# Tuning a nanobody against a DUF2158 protein

The target was a DUF2158 domain-containing protein from Armatimonadota, possibly just one domain of it. Its site spanned strands and loops, with hydrophobic patches and acidic side chains.

Target sequence: MSDDQGVTPEIKVGDTVWLRTGGVPMTVERVYRATDGNLMVEATYFDGEKDHHGQFLAGDLEVRPRYGDED

Starting nanobody (VHH): QVQLVESGGGVVQPGRSLRLSCAASGSTSSIKRTGWYRQAPGKQRELVASIIVSVGYTNYADSVKGRFTISRDNSKNTMYLQMNSLKPEDTAVYYCYARVLRYLSSSYAELKKYWGQGTQVTVSS

Co-folded model of the target and the binder:
């Protein structure tokens, strides 16, 4: 059985991600399963004062699209 | 492993400019985020500016916004901090840093932070 439920582009530590609703790019620090089973991502961005650590549903994020030699 | 080497610090009068450089060597393709911190005597180290390497997105501390510009050479592993309109409160040791992707196993990775040794900037009349 293929597990297509909850399939998102695989998000890995070090990836650059955005909220699907827009905003600034963030750096993925951690990927983990929450107790409710949701795949979660901790990501950071700097706001001019300090790094913020946000926790996001993986499904709410986009990974960096392909560029350069790829079509 | 990544090695970071800063240069360009010095003593300047208020209102003048300096340009810092940070040359990276080693596993530089694994650098994901890089930038500058500074630490003044008796104060905590603070982030000054950063770049997310994959997309070139830059950000700045509020205290330097509009005066400092971070950049990278397109084809080199060298990062710069252009510091204009320097003030005495900019006096600090400036450190470049990098967050570097490191695989601990085929399934586990971390972002490890590496530091340069620092370069002193002194703004004094």
């Amino acid at each position: 059985m293929s597990d297509d439920q909850g399939v998102t582009p695989e998000i890995k530590v070090g990836d650059t991600v955005w909220l699907r609703t827009g905003g600034v790019p963030m750096t993925v620090e951690r990927v983990y399963r929450a107790t409710d089973g949701n795949l979660m991502v901790e990501a950071t961005y700097f706001d001019g004062e300090k790094d913020h650590h946000g926790q996001f549903l993986a499904g709410d994020l986009e990974v960096r699209p392909r560029y350069g030699d790829e079509d | 492993q990544v090695q970071l080497v800063e240069s360009g610090g010095g003593v300047v009068q208020p209102g003048r400019s300096l340009r810092l450089s940070c040359a990276a060597s080693g596993s530089t393709s694994s650098i994901k985020r890089t930038g500058w911190y500074r630490q003044a005597p008796g104060k905590q180290r603070e982030l000054v500016a950063s770049i997310i390497v994959s997309v070139g997105y830059t950000n700045y501390a509020d205290s330097v916004k509009g005066r400092f510009t971070i950049s990278r050479d397109n084809s080199k592993n060298t990062m710069y901090l252009q510091m204009n309109s320097l003030k005495p409160e900019d006096t600090a040791v400036y450190y470049c840093y990098a967050r570097v992707l490191r695989y601990l196993s085929s399934s586990y990775a971390e972002l490890k932070k590496y530091w340069g040794q620092g370069t002193q900037v002194t703004v004094s009349s």

No binder described here was made or assayed; structures and binding effects alike were predicted. Numbering runs sequentially along each chain, without an antibody scheme.

In the starting model, binder R33 in CDR1 formed a salt bridge with target D51. In CDR2, binder I52, V55 and Y57 together covered target T16, W18, V24, P25 and M26, while binder S54 and N59 hydrogen-bonded to target T16 and the F46 backbone, respectively. Framework residues L47, A61 and D62 met the target around F46, G48 and D51. In CDR3, binder R99, L101 and L111 engaged the area of target V13, G14 and E29.

Each mutant was compared with the reference, the best design so far, which was initially this nanobody. All substitutions were in the binder.

## 1. R to H at position 99

Provided R to H at position 99 was present, the binder's predicted hold on the target stayed about the same. Arginine's salt bridge with target E29 gave way to a faint contact between histidine and target T44. The contacts did not explain why that loss cost so little. The reference was kept.

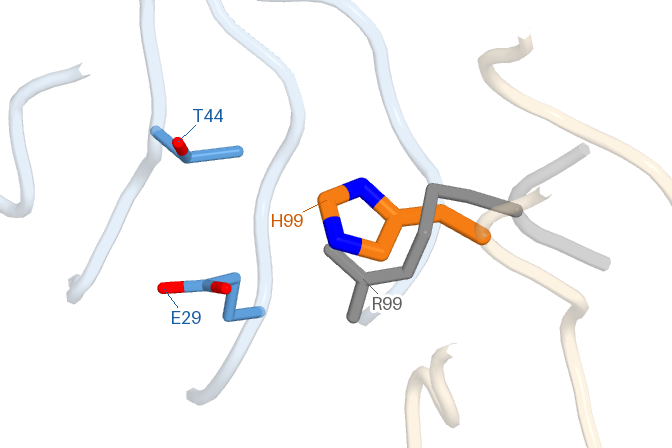
R to H at position 99 near target E29 and T44, with the old side chain gray, the new one orange and target residues blue. Dashes in these pictures mark polar contacts in a single prediction; the text goes by what most predictions agree on, which may be fewer bonds.

## 2. K to S at position 32

Under K to S at position 32, predicted binding was worse. This CDR1 lysine had only grazed target G14, and the mutant could not be placed reliably. Its length or positive charge may have helped near an acidic site, though so light a contact left the cause unclear. Lysine stayed.

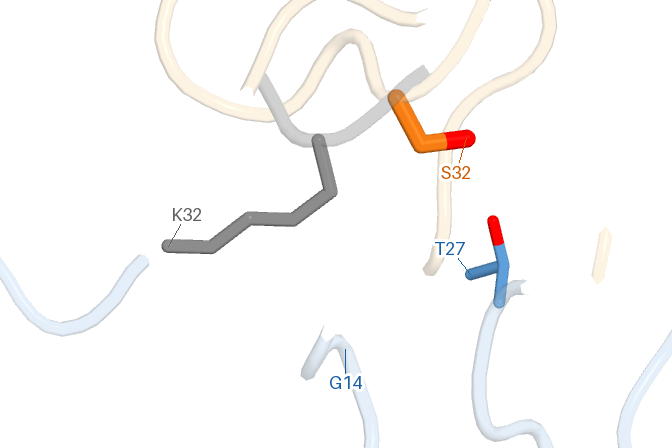
K to S at position 32, with target G14 and T27.

## 3. R to G at position 99 and L to F at position 111

Introduced together, R to G at position 99 and L to F at position 111 compromised the computed affinity. In the reference, the arginine paired with target E29 and the leucine rested against target G14 and E29. The mutant's binding position was uncertain, and this pair alone could not separate lost charge from added bulk. Both were dropped.

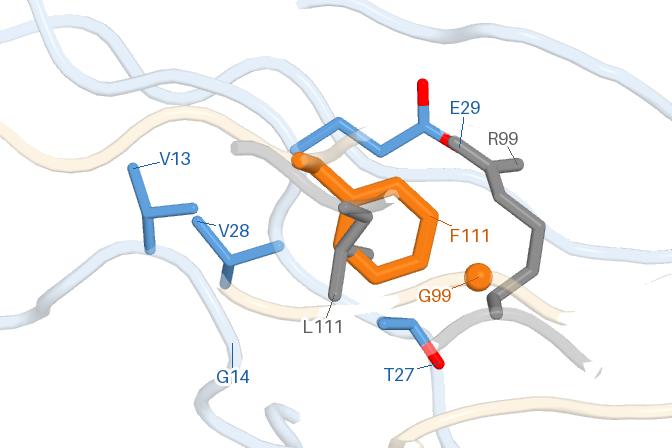
R to G at position 99 and L to F at position 111, with target V13, G14 and E29.

## 4. Y to R at position 57

With Y to R at position 57 present, the modelled hold loosened sharply. Tyrosine had lain against target V24 and P25, whereas the mutant had no dependable placement. A flexible, charged side chain was probably a poor replacement for a ring on this nonpolar patch. Tyrosine was retained.

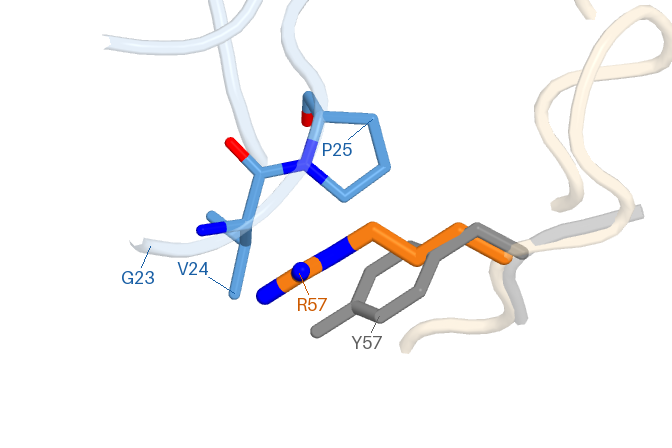
Y to R at position 57, laid onto the reference pose, with target G23, V24 and P25.

## 5. Y to H at position 57 and R to V at position 99

Under Y to H at position 57 and R to V at position 99, computed binding was worse. Histidine offered target V24 and P25 a smaller, more polar ring, and valine could not form a salt bridge with target E29. Either might have mattered, but the complex was too uncertain to tell. Neither was kept.

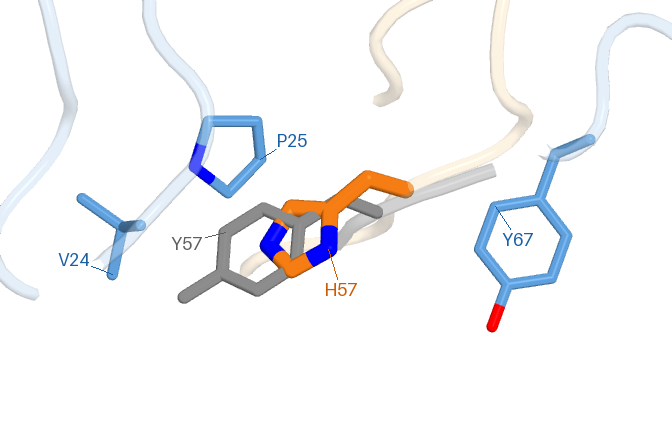
Y to H at position 57, with target V24, P25 and Y67.

## 6. E to T at position 110

Introduced into CDR3, E to T at position 110 roughly conserved the predicted affinity. Glutamate and threonine each just brushed target V13, suggesting a peripheral position where the negative charge mattered little. The reference did not change.

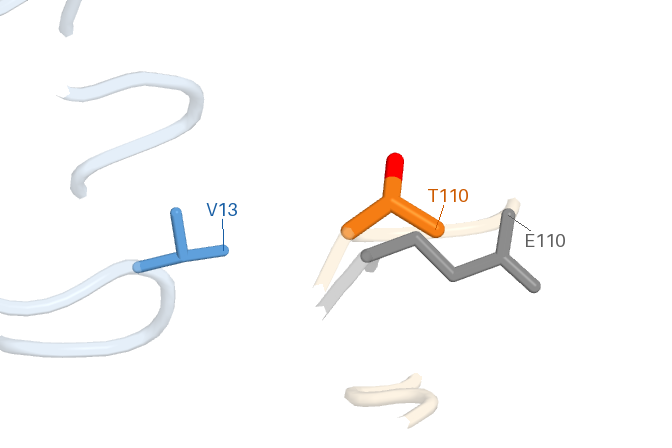
E to T at position 110, with target V13.

## 7. I to L at position 52 and L to Y at position 111

When I to L at position 52 and L to Y at position 111 were present, the expected hold loosened greatly. Binder I52 had nestled against target T16, P25 and M26, and binder L111 against target G14 and E29. No trustworthy arrangement emerged for the mutant. Altered branching at one patch or a bulky ring at the other could have spoiled the fit, and both were discarded.

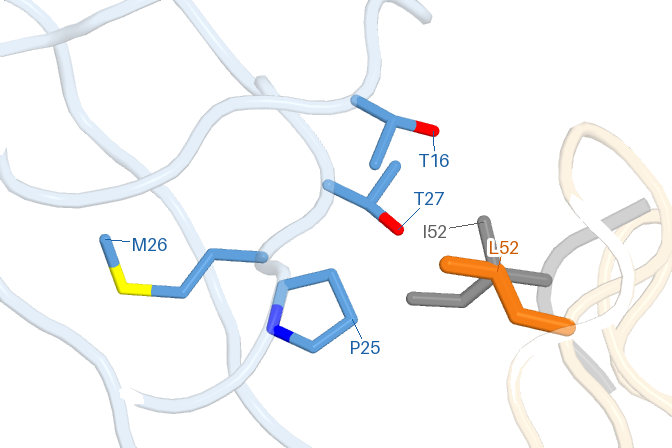
I to L at position 52, with target T16, P25, M26 and T27.

## 8. R to L at position 33 and S to R at position 54

Under R to L at position 33 and S to R at position 54, predicted binding was essentially unaffected. Position 33 gave up its salt bridge with target D51 and only skimmed target T27. Position 54 exchanged its hydrogen bond to target T16 for packing against target R66.

Elsewhere, binder Y37 gained a hydrogen bond to target D51, while binder N59 lost its bond to the target F46 backbone. Gains and losses seemed to cancel, so a rearranged interface was not necessarily an improved one. The reference stood.

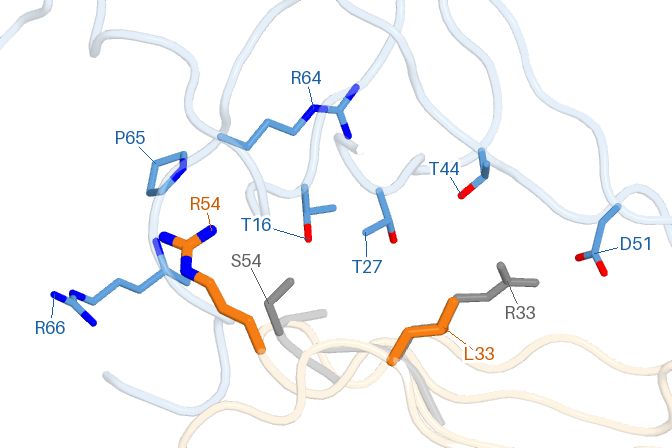
R to L at position 33 and S to R at position 54, with target T16, T27, D51 and R66.

## 9. L to N at position 101

Introduced into the binder, L to N at position 101 severely compromised the modelled affinity. Leucine had made a hydrophobic contact with target V13, and the mutant's contacts could not be assigned. Asparagine is similar in size but polar, so it probably gained little from leaving water to face a valine. Leucine stayed.

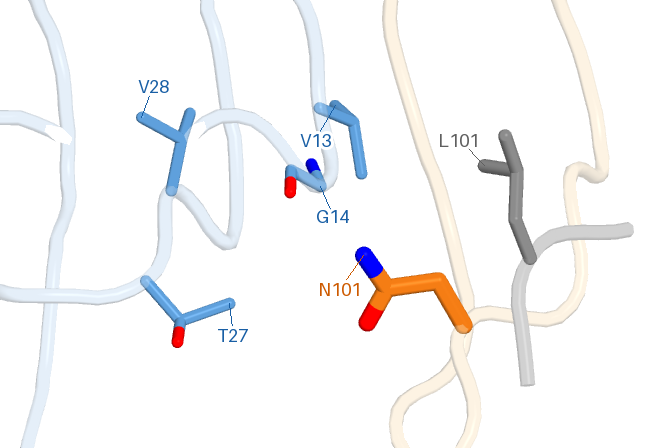
L to N at position 101, with target V13, G14, T27 and V28.

## 10. Y to F at position 57 and A to G at position 109

Provided Y to F at position 57 and A to G at position 109 were present, the computed hold remained about level. Phenylalanine covered target V24 and P25 as tyrosine had, and glycine, like alanine, scarcely reached target V13. This suggested that the ring at 57 mattered more than its hydroxyl. The pair was not adopted.

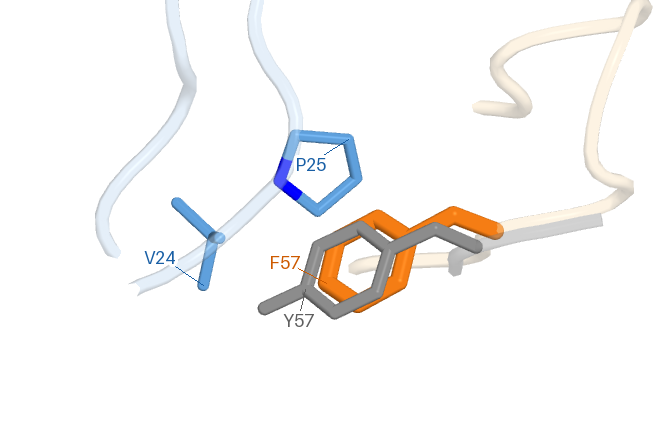
Y to F at position 57, with target V24 and P25.

## 11. A to N at position 109 and L to Y at position 111

Under A to N at position 109 and L to Y at position 111, predicted binding was far worse. The alanine had been marginal to target V13, while the leucine sat against target G14 and E29. The mutant gave no reliable complex. Tyrosine at 111, shared with mutant 7, was the likelier cause, although it was never tried alone. Both were set aside.

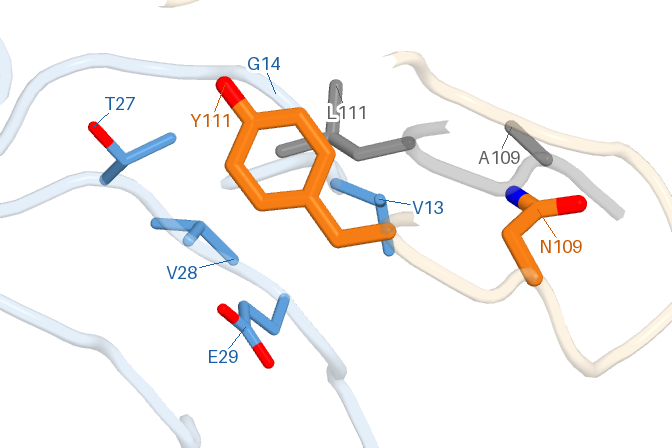
A to N at position 109 and L to Y at position 111, with target V13, G14 and E29.

## 12. S to R at position 54 and A to V at position 109

Introduced together, S to R at position 54 and A to V at position 109 lowered the expected affinity. They removed the serine that bonded to target T16 and enlarged a side chain near target V13, leaving the new contacts unresolved. Arginine at 54 had been tolerated in mutant 8, so either valine was costly or the arginine's effect depended on its partner substitution. Neither went forward.

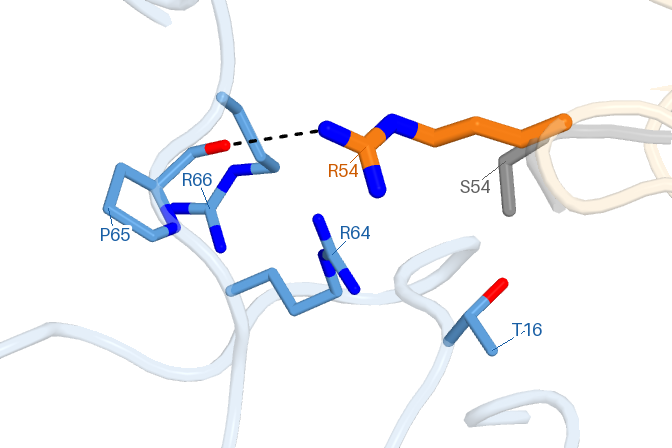
S to R at position 54, with target T16, R64, P65 and R66.

## 13. L to F at position 111

With L to F at position 111 present alone, the predicted hold loosened greatly. Leucine's packing against target G14 and E29 had no credible counterpart in the mutant, whose placement was uncertain. Since phenylalanine is also hydrophobic, size or shape was the probable problem. Why the same substitution did less harm in mutant 3 was unexplained. Leucine was kept.

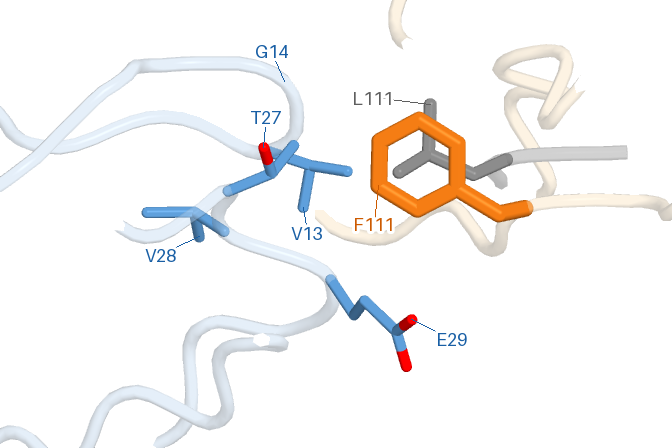
L to F at position 111, with target V13, G14 and E29.

## 14. Y to N at position 57

Under Y to N at position 57, modelled binding was worse. The mutant could not be positioned with confidence, but a small amide would presumably cover target V24 and P25 less well than tyrosine. That agreed with the tolerance for phenylalanine in mutant 10. The reference remained.

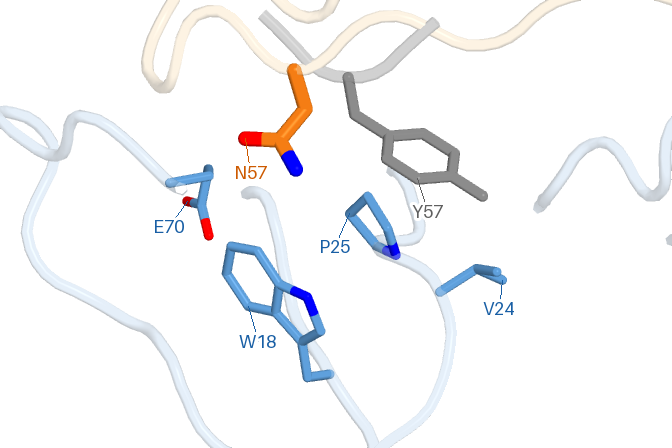
Y to N at position 57, with target W18, V24, P25 and E70.

## 15. L to D at position 111

Introduced into the binder, L to D at position 111 badly compromised the computed affinity. No dependable structure resulted. Aspartate probably sacrificed leucine's nonpolar packing while bringing a negative charge close to target E29, and it was rejected.

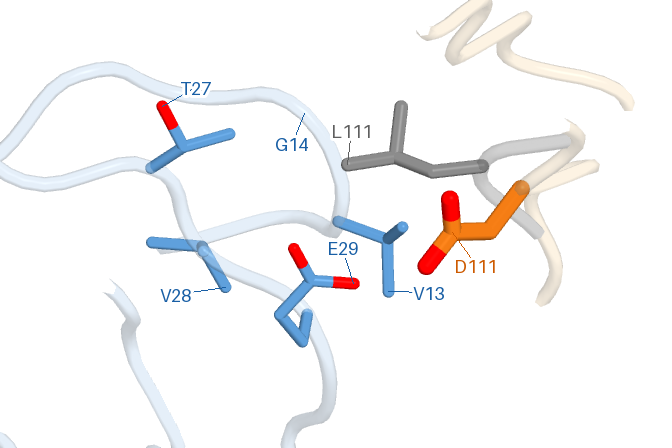
L to D at position 111, laid onto the reference pose, with target V13, G14 and E29.

## 16. L to I at position 101

When L to I at position 101 was present, the predicted hold loosened. Whether isoleucine still reached target V13 could not be established. It cost less than asparagine had, suggesting that hydrophobicity helped but that leucine's branching also mattered. Leucine was retained.

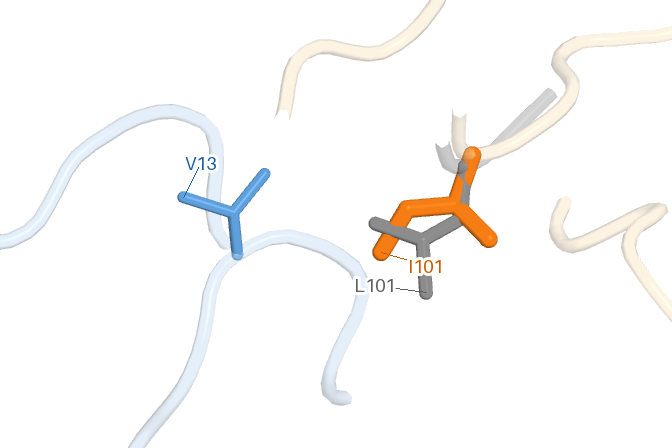
L to I at position 101, with target V13.

## 17. R to K at position 99

Under R to K at position 99, predicted binding was better. Arginine had formed a salt bridge with target E29, whereas lysine bridged to both E29 and D51 of the target. Its compact charged tip may have fitted between the acids more easily than arginine's broad one. This mutant became the reference.

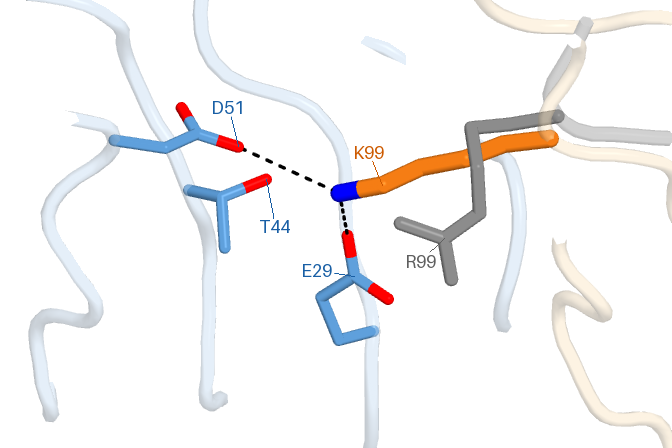
R to K at position 99, with target E29, T44 and D51.

## 18. S to A at position 54

Introduced into the new reference, S to A at position 54 largely conserved the modelled affinity. Serine's hydrogen bond to target T16 was reduced to a glancing contact. The bond apparently contributed little, as often happens when water can satisfy the same groups. The reference kept its serine.

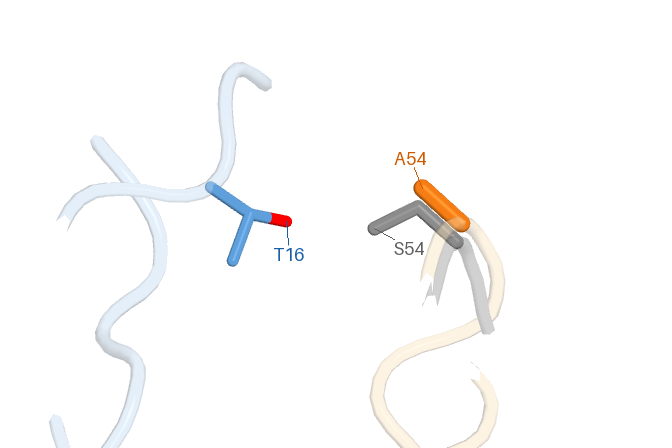
S to A at position 54, with target T16.

## 19. S to I at position 50 and S to A at position 54

Provided S to I at position 50 and S to A at position 54 were present, the predicted hold tightened. In CDR2, S50 had hardly reached target F46, whereas isoleucine packed against it. Binder N59 ceased to pack there but kept its hydrogen bond to that residue's backbone, and alanine again only grazed target T16.

Because alanine alone had been neutral in mutant 18, the gain most likely came from isoleucine supplying a nonpolar partner for the aromatic ring. Both substitutions were carried forward.

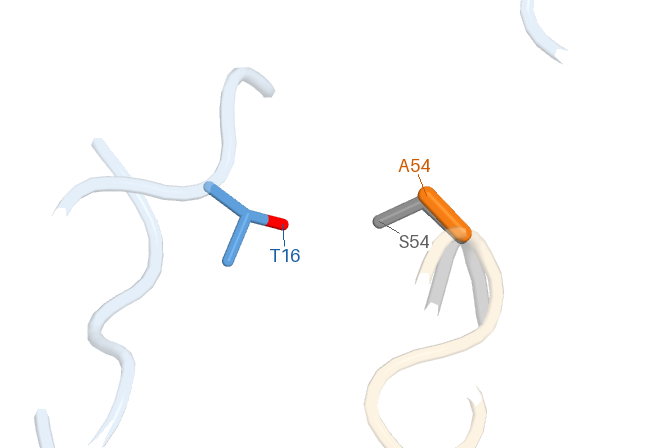
S to A at position 54 in the double mutant, with target T16.

## The resulting design

The best design was mutant 19, combining S to I at position 50, S to A at position 54 and R to K at position 99. Its predicted binding was far better than the starting nanobody's, with moderate confidence in the modelled interface.

Final sequence: QVQLVESGGGVVQPGRSLRLSCAASGSTSSIKRTGWYRQAPGKQRELVAIIIVAVGYTNYADSVKGRFTISRDNSKNTMYLQMNSLKPEDTAVYYCYAKVLRYLSSSYAELKKYWGQGTQVTVSS

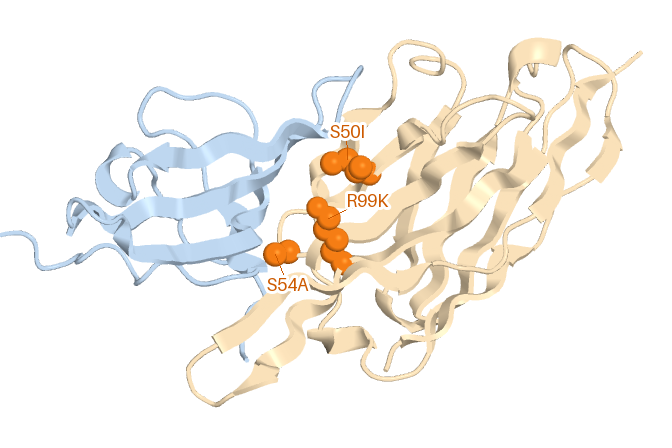
The whole final complex, with the target pale blue, the binder pale orange and side chains that differ from the start as orange spheres.

## What this target wanted from a binder

The predictions favored positive side chains facing the target's acids. In the final model, binder R33 paired with target D51, and binder K99 with target E29. That lysine now hydrogen-bonded to target T44 and no longer bridged to D51. Lysine was the best residue tried at 99, although histidine's tolerance suggested that a salt bridge there was not essential.

They also favored closely fitted nonpolar side chains: binder L47 and I50 on target F46, binder I52 and V55 around target T16, and tyrosine or phenylalanine at 57 over target V24 and P25. In CDR3, leucine was preferred at 101 against target V13, and at 111 against target V13, G14 and E29. Binder N59 and D62 supplied hydrogen bonds to the target backbone but were never varied. Position 54 did not need its hydroxyl, nor 110 its charge.

The predictions argued against aromatic rings or aspartate at 111, arginine or asparagine at 57, asparagine or even isoleucine at 101, and serine in place of binder K32, which packed against target G14 in the final model. Overall, they favored preserving the existing hydrophobic fit and adding nonpolar bulk where a small side chain fell short of the target.